# Antibody Fv design against the antirestriction protein ArdA

Target, ArdA from Weeksellaceae: MLYIDCFGISDLNEVIDRINECYVGEYSDDETFVQSLLEETGDIPQNMPSYICIDWESTARNVMYDYSTSNNHYFRSF

Starting Fv: VH: QVQLQESGPGLVKPSETLSLTCTVSGGSINSRYLYWTWIRQSPGKGLEWIGHIYHDGRTHYNPSLKSRLTISIDTSKTQFSLKLSSVTAADTAIYYCVRVVKGAGRNIWGQGTMVTVSS VL: DIQMTQSPSSLSASVGDRVTITCQASQDISRFLNWYQQKPGKAPKLLIYDASRLQTGVPSRFSGSGSGTDFTFTISSLQPEDIATYFCQHVGYSSWAFGGGTKVEIK

Modelled complex:
């Protein structure tokens, strides 16, 4: 577990609740996580011509600034 | 791009129920990454969180409003809604709907709709 | 409930001045604090999230710092277009809380 102190929590039940709110899911790698996130949030431009390819490695690197990962589990970074 | 638009009556009589709908376009409302929030802003009182709802229907409500408040989500219409019963003049405000990405600071606000409580 | 105490409630400064606004949380909120700019008739615009991270497209003269209970927002060199009200906001997993706002004007 990479991070459990997302909200400055002092008791176990509150820690568990806060982890659930920071936790976003399990993914095989950063690119898979970031692609799922951006697709589901609608943050990928609509009607992009097929000859334009997203550089997912660079995109994931930029988006992962806001997140942490441990054992393929993804959390909001702090 | 994702856009949020508030709709509903701009005028509500005291003691009646204020009912607003937020229509979401350009994205999914049924996503585990998101939650959907109502905020209001009254003249001179600043911003007040009303509550929010997840795709699975779980809610969190401002304790001061909880007894009068229902927030609902309708994934088939890509909408979520607010009902506030027994309104008074203190409920007069601009009401905003907000999309929030869980685990990140990003959010998207609607443009707001003015609701006046007056006889 | 978490309460956010924001100060000052208003300020007036000259173009080019450094402007500092503070928020204090009633309990430890880690870094889960946002800063917003609001101009009349508009919805709030997110400037800073997670206490110190600049939202995409926001000019670098805006910055934030702090964690725990004490937070600071800074405009390094005030510009005419920065006339607005600024709010801090705690993003809680089960509730949100807003500061009272700071109205910034140009002398």
């Amino acid at each position: 577990m990479l991070y459990i102190d997302c909200f400055g929590i002092s008791d176990l039940n509150e820690v568990i609740d806060r982890i659930n709110e920071c936790y976003v899911g399990e993914y095989s790698d950063d690119e898979t996580f970031v692609q799922s996130l951006l697709e589901e949030t609608g943050d990928i431009p609509q009607n992009m011509p097929s000859y334009i390819c997203i550089d997912w490695e660079s995109t994931a690197r930029n988006v992962m600034y806001d997140y942490s990962t441990s054992n393929n589990h993804y959390f909001r970074s702090f | 791009q994702v856009q949020l638009q508030e709709s509903g009556p701009g005028l509500v009589k005291p003691s009646e129920t204020l009912s607003l709908t937020c229509t979401v376009s350009g994205g999914s409302i049924n996503s585990r990454y998101l939650y959907w929030t109502w905020i209001r802003q009254s003249p001179g009182k600043g911003l007040e969180w009303i509550g929010h709802i997840y795709h699975d229907g779980r809610t969190h409500y401002n304790p001061s409003l909880k007894s009068r408040l229902t927030i609902s989500i309708d994934t088939s219409k890509t909408q979520f809604s607010l009902k506030l019963s027994s309104v008074t003049a203190a409920d007069t405000a601009i009401y905003y709907c907000v999309r929030v990405v869980k685990g990140a600071g990003r959010n998207i606000w609607g443009q707001g709709t003015m609701v006046t409580v007056s006889s | 409930d978490i309460q956010m105490t924001q100060s000052p409630s208003s300020l007036s400064a000259s173009v080019g001045d450094r402007v500092t606004i503070t928020c204090q949380a009633s309990q430890d909120i880690s870094r889960f604090l946002n800063w917003y700019q609001q101009k009349p008739g508009k919805a709030p615009k997110l400037l800073i999230y997670d206490a110190s991270r600049l939202q995409t497209g926001v000019p670098s003269r805006f910055s934030g710092s702090g964690s725990g209970t004490d937070f600071t927002f800074t405009i390094s060199s005030l510009q005419p277009e920065d006339i607005a009200t600024y709010f801090c906001q705690h993003v809680g997993y089960s509730s949100w809380a807003f500061g009272g706002g700071t109205k910034v004007e140009i002398k």

Every structure and outcome here was computed, with nothing measured in a lab.

## CDR-H1 and the acidic residues Glu40, Asp43 and Asp66

The swaps H:Tyr33Arg and L:Asp28Asn were predicted to make the binder less potent than the starting design, which remained the incumbent, or best design so far. (H: and L: mark the heavy and light chains, target residues have no prefix, and each chain is numbered sequentially.) H:Tyr33 had rested against Tyr27, Ser36, Leu37 and Glu40, hydrogen-bonding to Tyr27 and Ser36, while L:Asp28 had no consistent partner. A flexible, charged arginine probably suited this partly hydrophobic site poorly, but the variant could not be placed reliably, and neither swap was isolated.

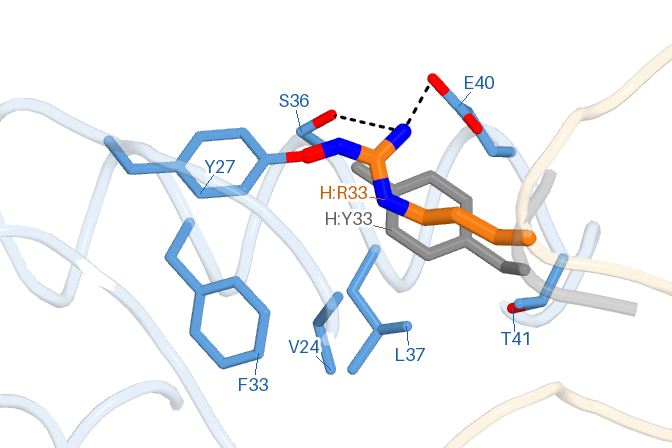
H:Tyr33Arg is shown with the old side chain gray, the new one orange, and target residues including Tyr27, Ser36 and Leu37 blue. These views use one predicted model apiece and draw its polar contacts as dashes; the text counts only contacts that most of the models share.

With H:Ser28Phe, predicted affinity was neither clearly raised nor lowered, and the incumbent stayed. The serine had only grazed Glu40, whereas the ring lay against it. Elsewhere, H:His60 reached Glu21, H:Lys102 bonded to the Tyr23 backbone, and H:Val101 replaced H:Leu34 against Thr41. The added contact brought no evident benefit.

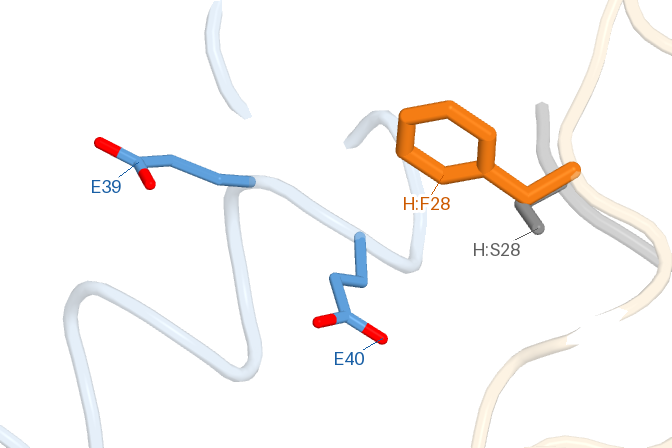
H:Ser28Phe is shown beside target Glu39 and Glu40.

In the variant combining H:Arg106Tyr and L:Arg53Thr, the modelled interaction was weakened, and both swaps were dropped. H:Arg106 had formed a salt bridge with Asp43. L:Arg53 had formed one with Asp66, besides touching Tyr65 and bonding to its backbone. Removing positive charges that faced acidic residues was a plausible cause, although the variant's placement was too uncertain to reveal new contacts.

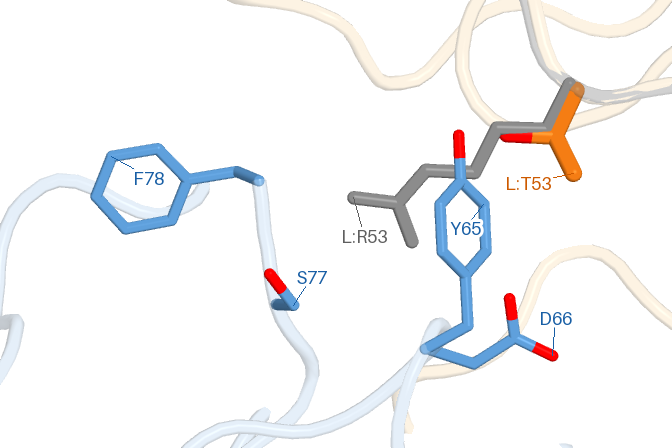
L:Arg53Thr is shown near target Tyr65 and Asp66, with the variant superimposed on the earlier design's pose.

Together, H:Tyr33His and H:Ala104Glu were predicted to render the binder far more potent, and this variant became the incumbent. The smaller histidine ring kept the tyrosine's partners, added packing against Val24 and Phe33, and hydrogen-bonded to the Leu37 backbone. Where H:Ala104 had scarcely reached Arg76, glutamate lay against Arg76 and Tyr67 and hydrogen-bonded to the latter. The binder also shifted, with changes that included H:Lys102 bonding to the Asn20 backbone and H:Arg32 losing its bond to Tyr27. A compact polar ring in the pocket and an acid beside Arg76 both made chemical sense, but their contributions could not be separated.

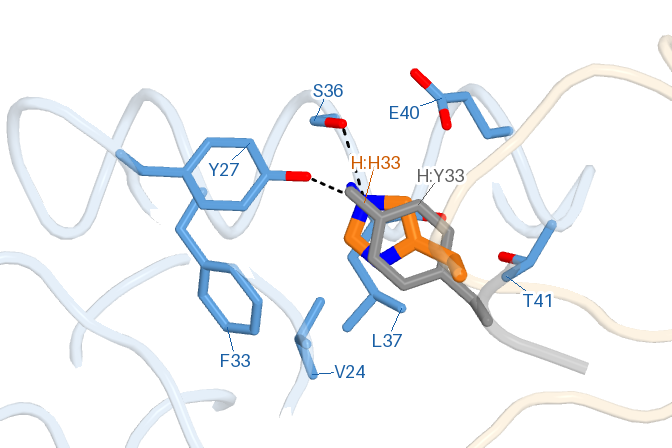
H:Tyr33His is shown among target Val24, Tyr27, Phe33, Ser36, Leu37 and Glu40.

## The target stretch from Asp17 to Tyr27

With L:Gly92Arg, computed affinity fell below the incumbent's. Glycine had made only glancing contact with Glu21, and the arginine ended up near Arg18, suggesting charge repulsion. The salt bridge from L:Asp28 to Arg18 disappeared, as did packing of L:Phe32 on Cys22 and L:Tyr93 on Asn20. Glycine was retained.

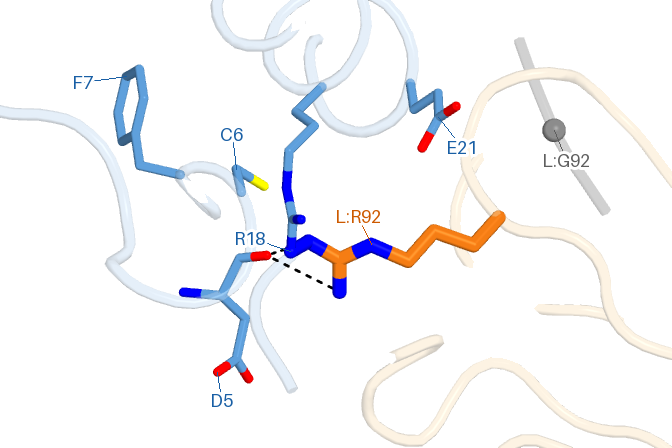
L:Gly92Arg is shown with target Phe7, Arg18 and Glu21.

In the H:Arg32Tyr variant, the predicted interaction was greatly weakened, so arginine stayed. It had leaned on Tyr27, whereas tyrosine settled on Tyr23, Val24 and Gly25. New contacts appeared around Arg18, Asn20 and Glu21, but H:His33 lost packing against Val24 and Ser36, and H:Ser31 against Glu40. The ring may have found its new site at the expense of its CDR-H1 neighbours.

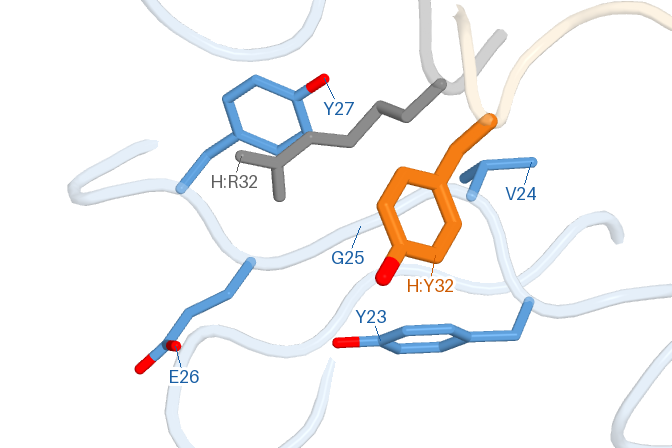
H:Arg32Tyr is shown along target residues Tyr23 to Tyr27.

Pairing H:Gly103Ile with L:Tyr93Asn was predicted to leave the binder far less potent, and neither was kept. H:Gly103 had made a backbone-to-backbone hydrogen bond with Glu21, which isoleucine exchanged for side-chain contact with Glu21, Cys22, Tyr23 and Arg76. L:Asn93 bonded to the Asn20 backbone and still touched Glu21, but lacked the tyrosine's packing on Asp17 and Asn20. H:Lys102 also lost its bond to Asn20. Either swap could have loosened the fit along this helix.

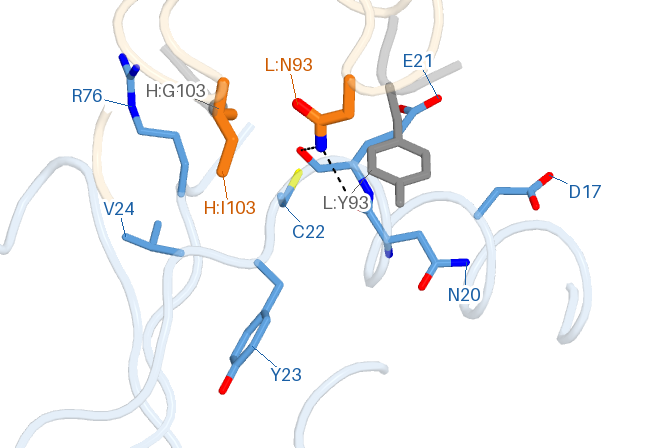
H:Gly103Ile and L:Tyr93Asn are shown with target Asp17, Asn20, Glu21, Tyr23 and Arg76.

With H:Gly103Tyr and L:Ser30Tyr, expected affinity was lowered, leaving the incumbent in place. H:Tyr103 reached Val24, Tyr67 and Arg76 but gave up the backbone bond to Glu21. L:Tyr30 met Phe78, where serine had only brushed Arg18. Meanwhile, H:His33 lost its Leu37 bond and some packing, which suggested that the added bulk had partly unseated it.

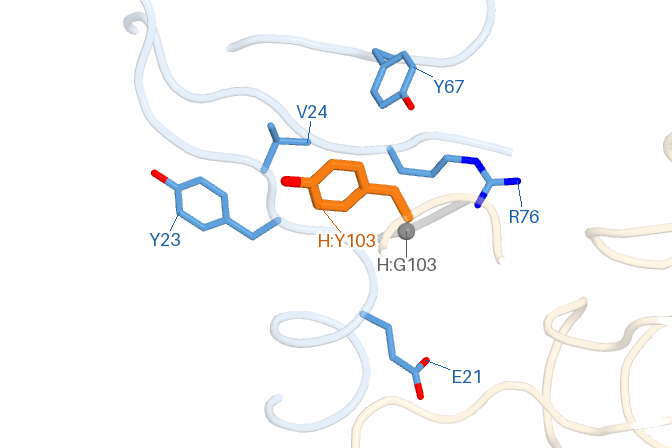
H:Gly103Tyr is shown with target Glu21, Val24, Tyr67 and Arg76.

## The Phe33 to Thr41 helix and the Arg76 patch

In the variant carrying H:Ser28Phe and L:Ser30Gly, the modelled interaction was strengthened, and both swaps entered the incumbent. H:Ser28 had no stable partner in this pose, while phenylalanine lay against Glu39 and Glu40, presumably along their methylene groups. L:Gly30 skimmed Arg18 just as serine had. H:Ser28Phe alone had made little difference in the starting design, so the gain could have reflected the shifted pose, an effect of glycine on its loop, or both.

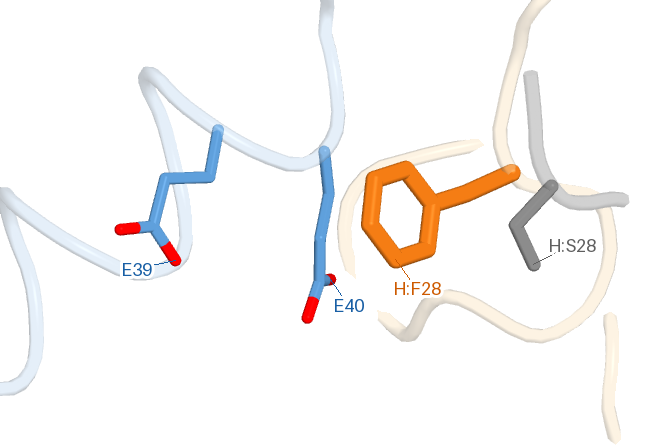
H:Ser28Phe is shown next to target Glu39 and Glu40.

H:His33Met with H:Arg106Lys was predicted to make the binder much less potent, and the pair was discarded. Methionine preserved most of the histidine's packing but none of its hydrogen bonds to Tyr27, Ser36 or the Leu37 backbone. Lysine kept the positive charge yet lost the Asp43 salt bridge, perhaps because it lacked arginine's reach and broad guanidinium group. Either loss might have accounted for the drop.

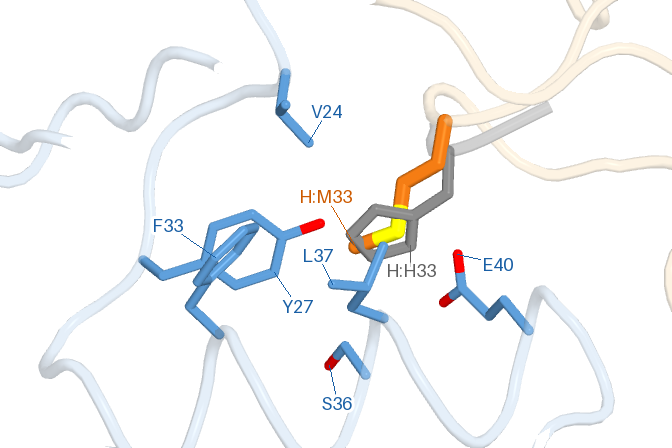
H:His33Met is shown among target Tyr27, Phe33, Ser36 and Leu37.

With L:Asp50Gly, predicted affinity was raised, and the variant became the incumbent. Aspartate had formed a salt bridge with Arg76, whereas glycine made only faint contact with Phe78. A hydrogen bond from L:Gln27 to Glu14 was also lost, so the contacts did not explain the gain. Possibly H:Glu104 already served Arg76, making another acid there costly to strip of water.

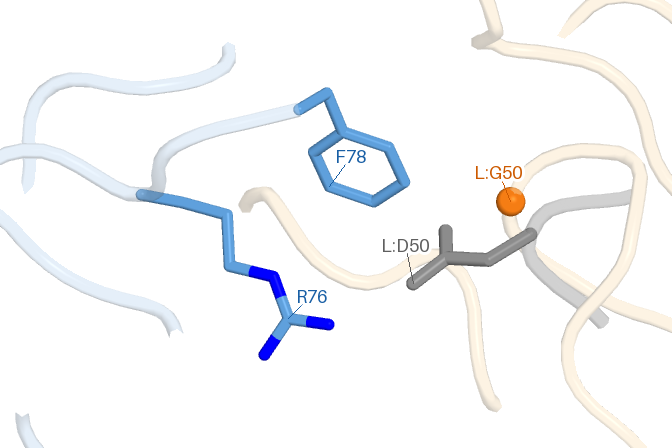
L:Asp50Gly is shown near target Arg76 and Phe78.

## CDR-H3 and the light chain around Glu21

In the H:Gly103Ile variant, now without a companion swap, the computed interaction was sharply weakened, and glycine stayed. Isoleucine touched Cys22, Tyr23, Val24 and Arg76 but lost glycine's backbone bonding to Glu21. H:Arg32 lost its bond to the Glu26 backbone, and H:His33 its packing on Val24 and Ser36. This isolated the cost of isoleucine and suggested that the loop needed glycine to approach closely.

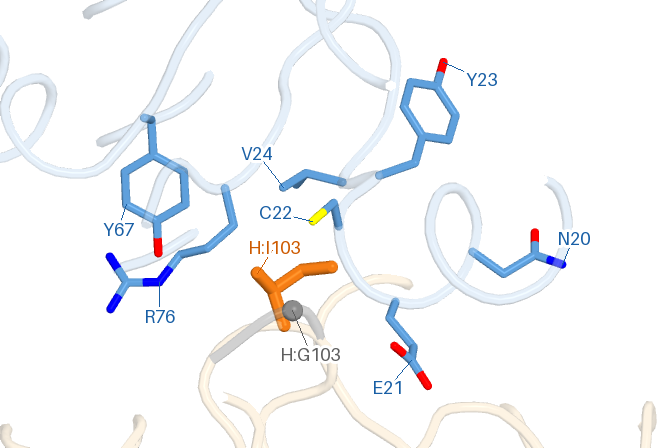
H:Gly103Ile is shown with target Glu21, Cys22, Tyr23, Val24 and Arg76.

H:Gly103Glu plus L:Arg53Phe was predicted to render the binder far less potent, and the incumbent stood. Glutamate lay against Val24 and Tyr67 without bonding to Glu21, and H:Lys102 let go of the Asn20 and Glu21 backbones. L:Phe53 met Phe78 and removed a positive charge near Arg76, but sacrificed the Asp66 salt bridge. Although either swap could have contributed, the result fitted a lack of room at H:103 for bulky side chains of any chemistry.

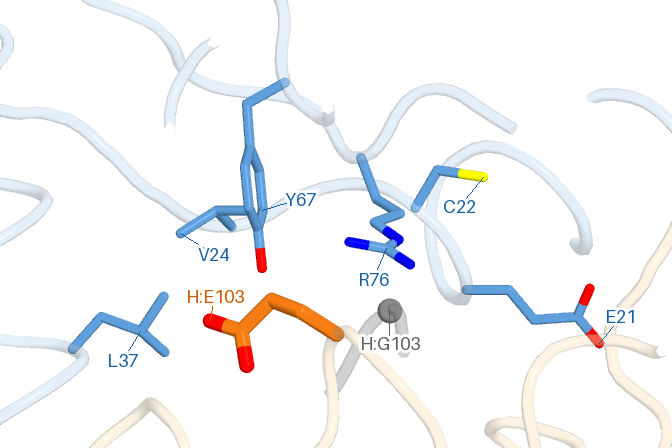
H:Gly103Glu is shown with target Glu21, Val24 and Tyr67.

With L:Tyr93Lys, modelled affinity dropped steeply, so tyrosine was retained. Lysine still lay against Asp17, Asn20 and Glu21, and traded a backbone hydrogen bond to Asp17 for a salt bridge. However, H:Lys102 lost its bonds to the Asn20 and Glu21 backbones, and H:Gly103 lost a bond to Glu21. The aromatic ring may have helped hold CDR-H3 against the target.

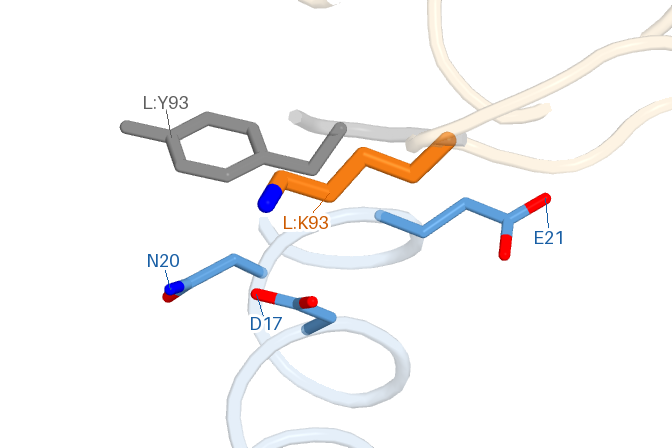
L:Tyr93Lys is shown beside target Asp17, Asn20 and Glu21.

In the variant with L:Phe32Trp and L:Tyr49Ala, the predicted interaction was much weaker, and neither swap was adopted. L:Phe32 had spanned Arg18, Glu21, Cys22 and Phe78, but the larger tryptophan kept only Cys22. The framework residue L:Tyr49 had lightly touched Arg76, and alanine found no lasting contact. H:Lys102 again lost its Asn20 and Glu21 bonds, and H:Glu104 its packing on Arg76. Crowding by tryptophan and lost support for CDR-H3 were both possible causes.

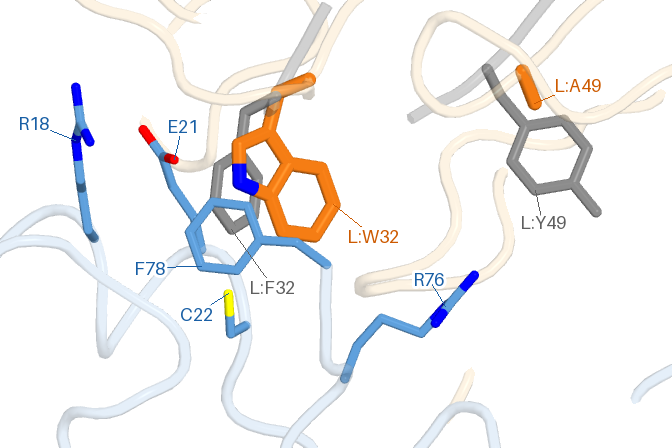
L:Phe32Trp and L:Tyr49Ala are shown with target Arg18, Glu21, Cys22, Arg76 and Phe78.

## The whole interface

The best design carried H:Ser28Phe, H:Tyr33His, H:Ala104Glu, L:Ser30Gly and L:Asp50Gly. It was predicted to bind far better than the start, through a confidently modelled interface.

Final Fv: VH: QVQLQESGPGLVKPSETLSLTCTVSGGFINSRHLYWTWIRQSPGKGLEWIGHIYHDGRTHYNPSLKSRLTISIDTSKTQFSLKLSSVTAADTAIYYCVRVVKGEGRNIWGQGTMVTVSS VL: DIQMTQSPSSLSASVGDRVTITCQASQDIGRFLNWYQQKPGKAPKLLIYGASRLQTGVPSRFSGSGSGTDFTFTISSLQPEDIATYFCQHVGYSSWAFGGGTKVEIK

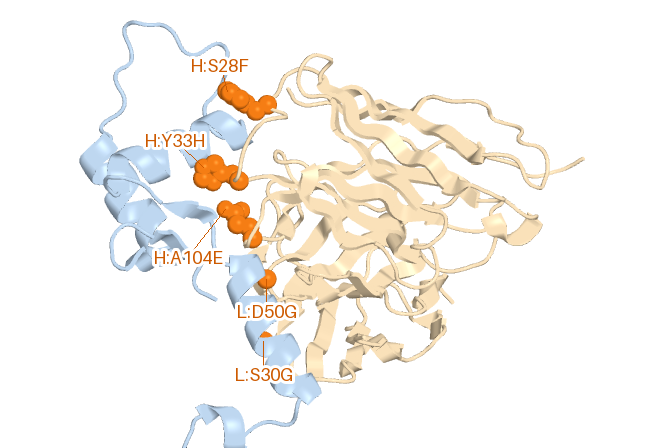
The final complex is shown with ArdA pale blue, the binder pale orange, and side chains that differ from the start as orange spheres.

The predictions favored a compact, hydrogen-bonding ring at H:33, where histidine fitted among Val24, Tyr27, Phe33, Ser36 and Leu37, with arginine kept at H:32. They also favored CDR-H3 lying close along Asn20 to Tyr23, with lysine at H:102 bonding to the target backbone, glycine at H:103, and glutamate at H:104 facing Tyr67 and Arg76.

Around that core, the preferred design used the aromatic rings of L:Phe32 and L:Tyr93 near Glu21, and arginines at H:106 and L:53 for Asp43 and Asp66. Glycine was favored over aspartate at L:50, while H:Phe28 and L:Gly30 were supported only as a pair, as were H:His33 and H:Glu104.

The predictions argued against bulk at H:103, positive charge beside Arg18, and lysine in place of the ring at L:93. Above all, they disfavored new packing or salt bridges that came at the cost of the H:His33 fit or the CDR-H3 hydrogen bonds to the target backbone.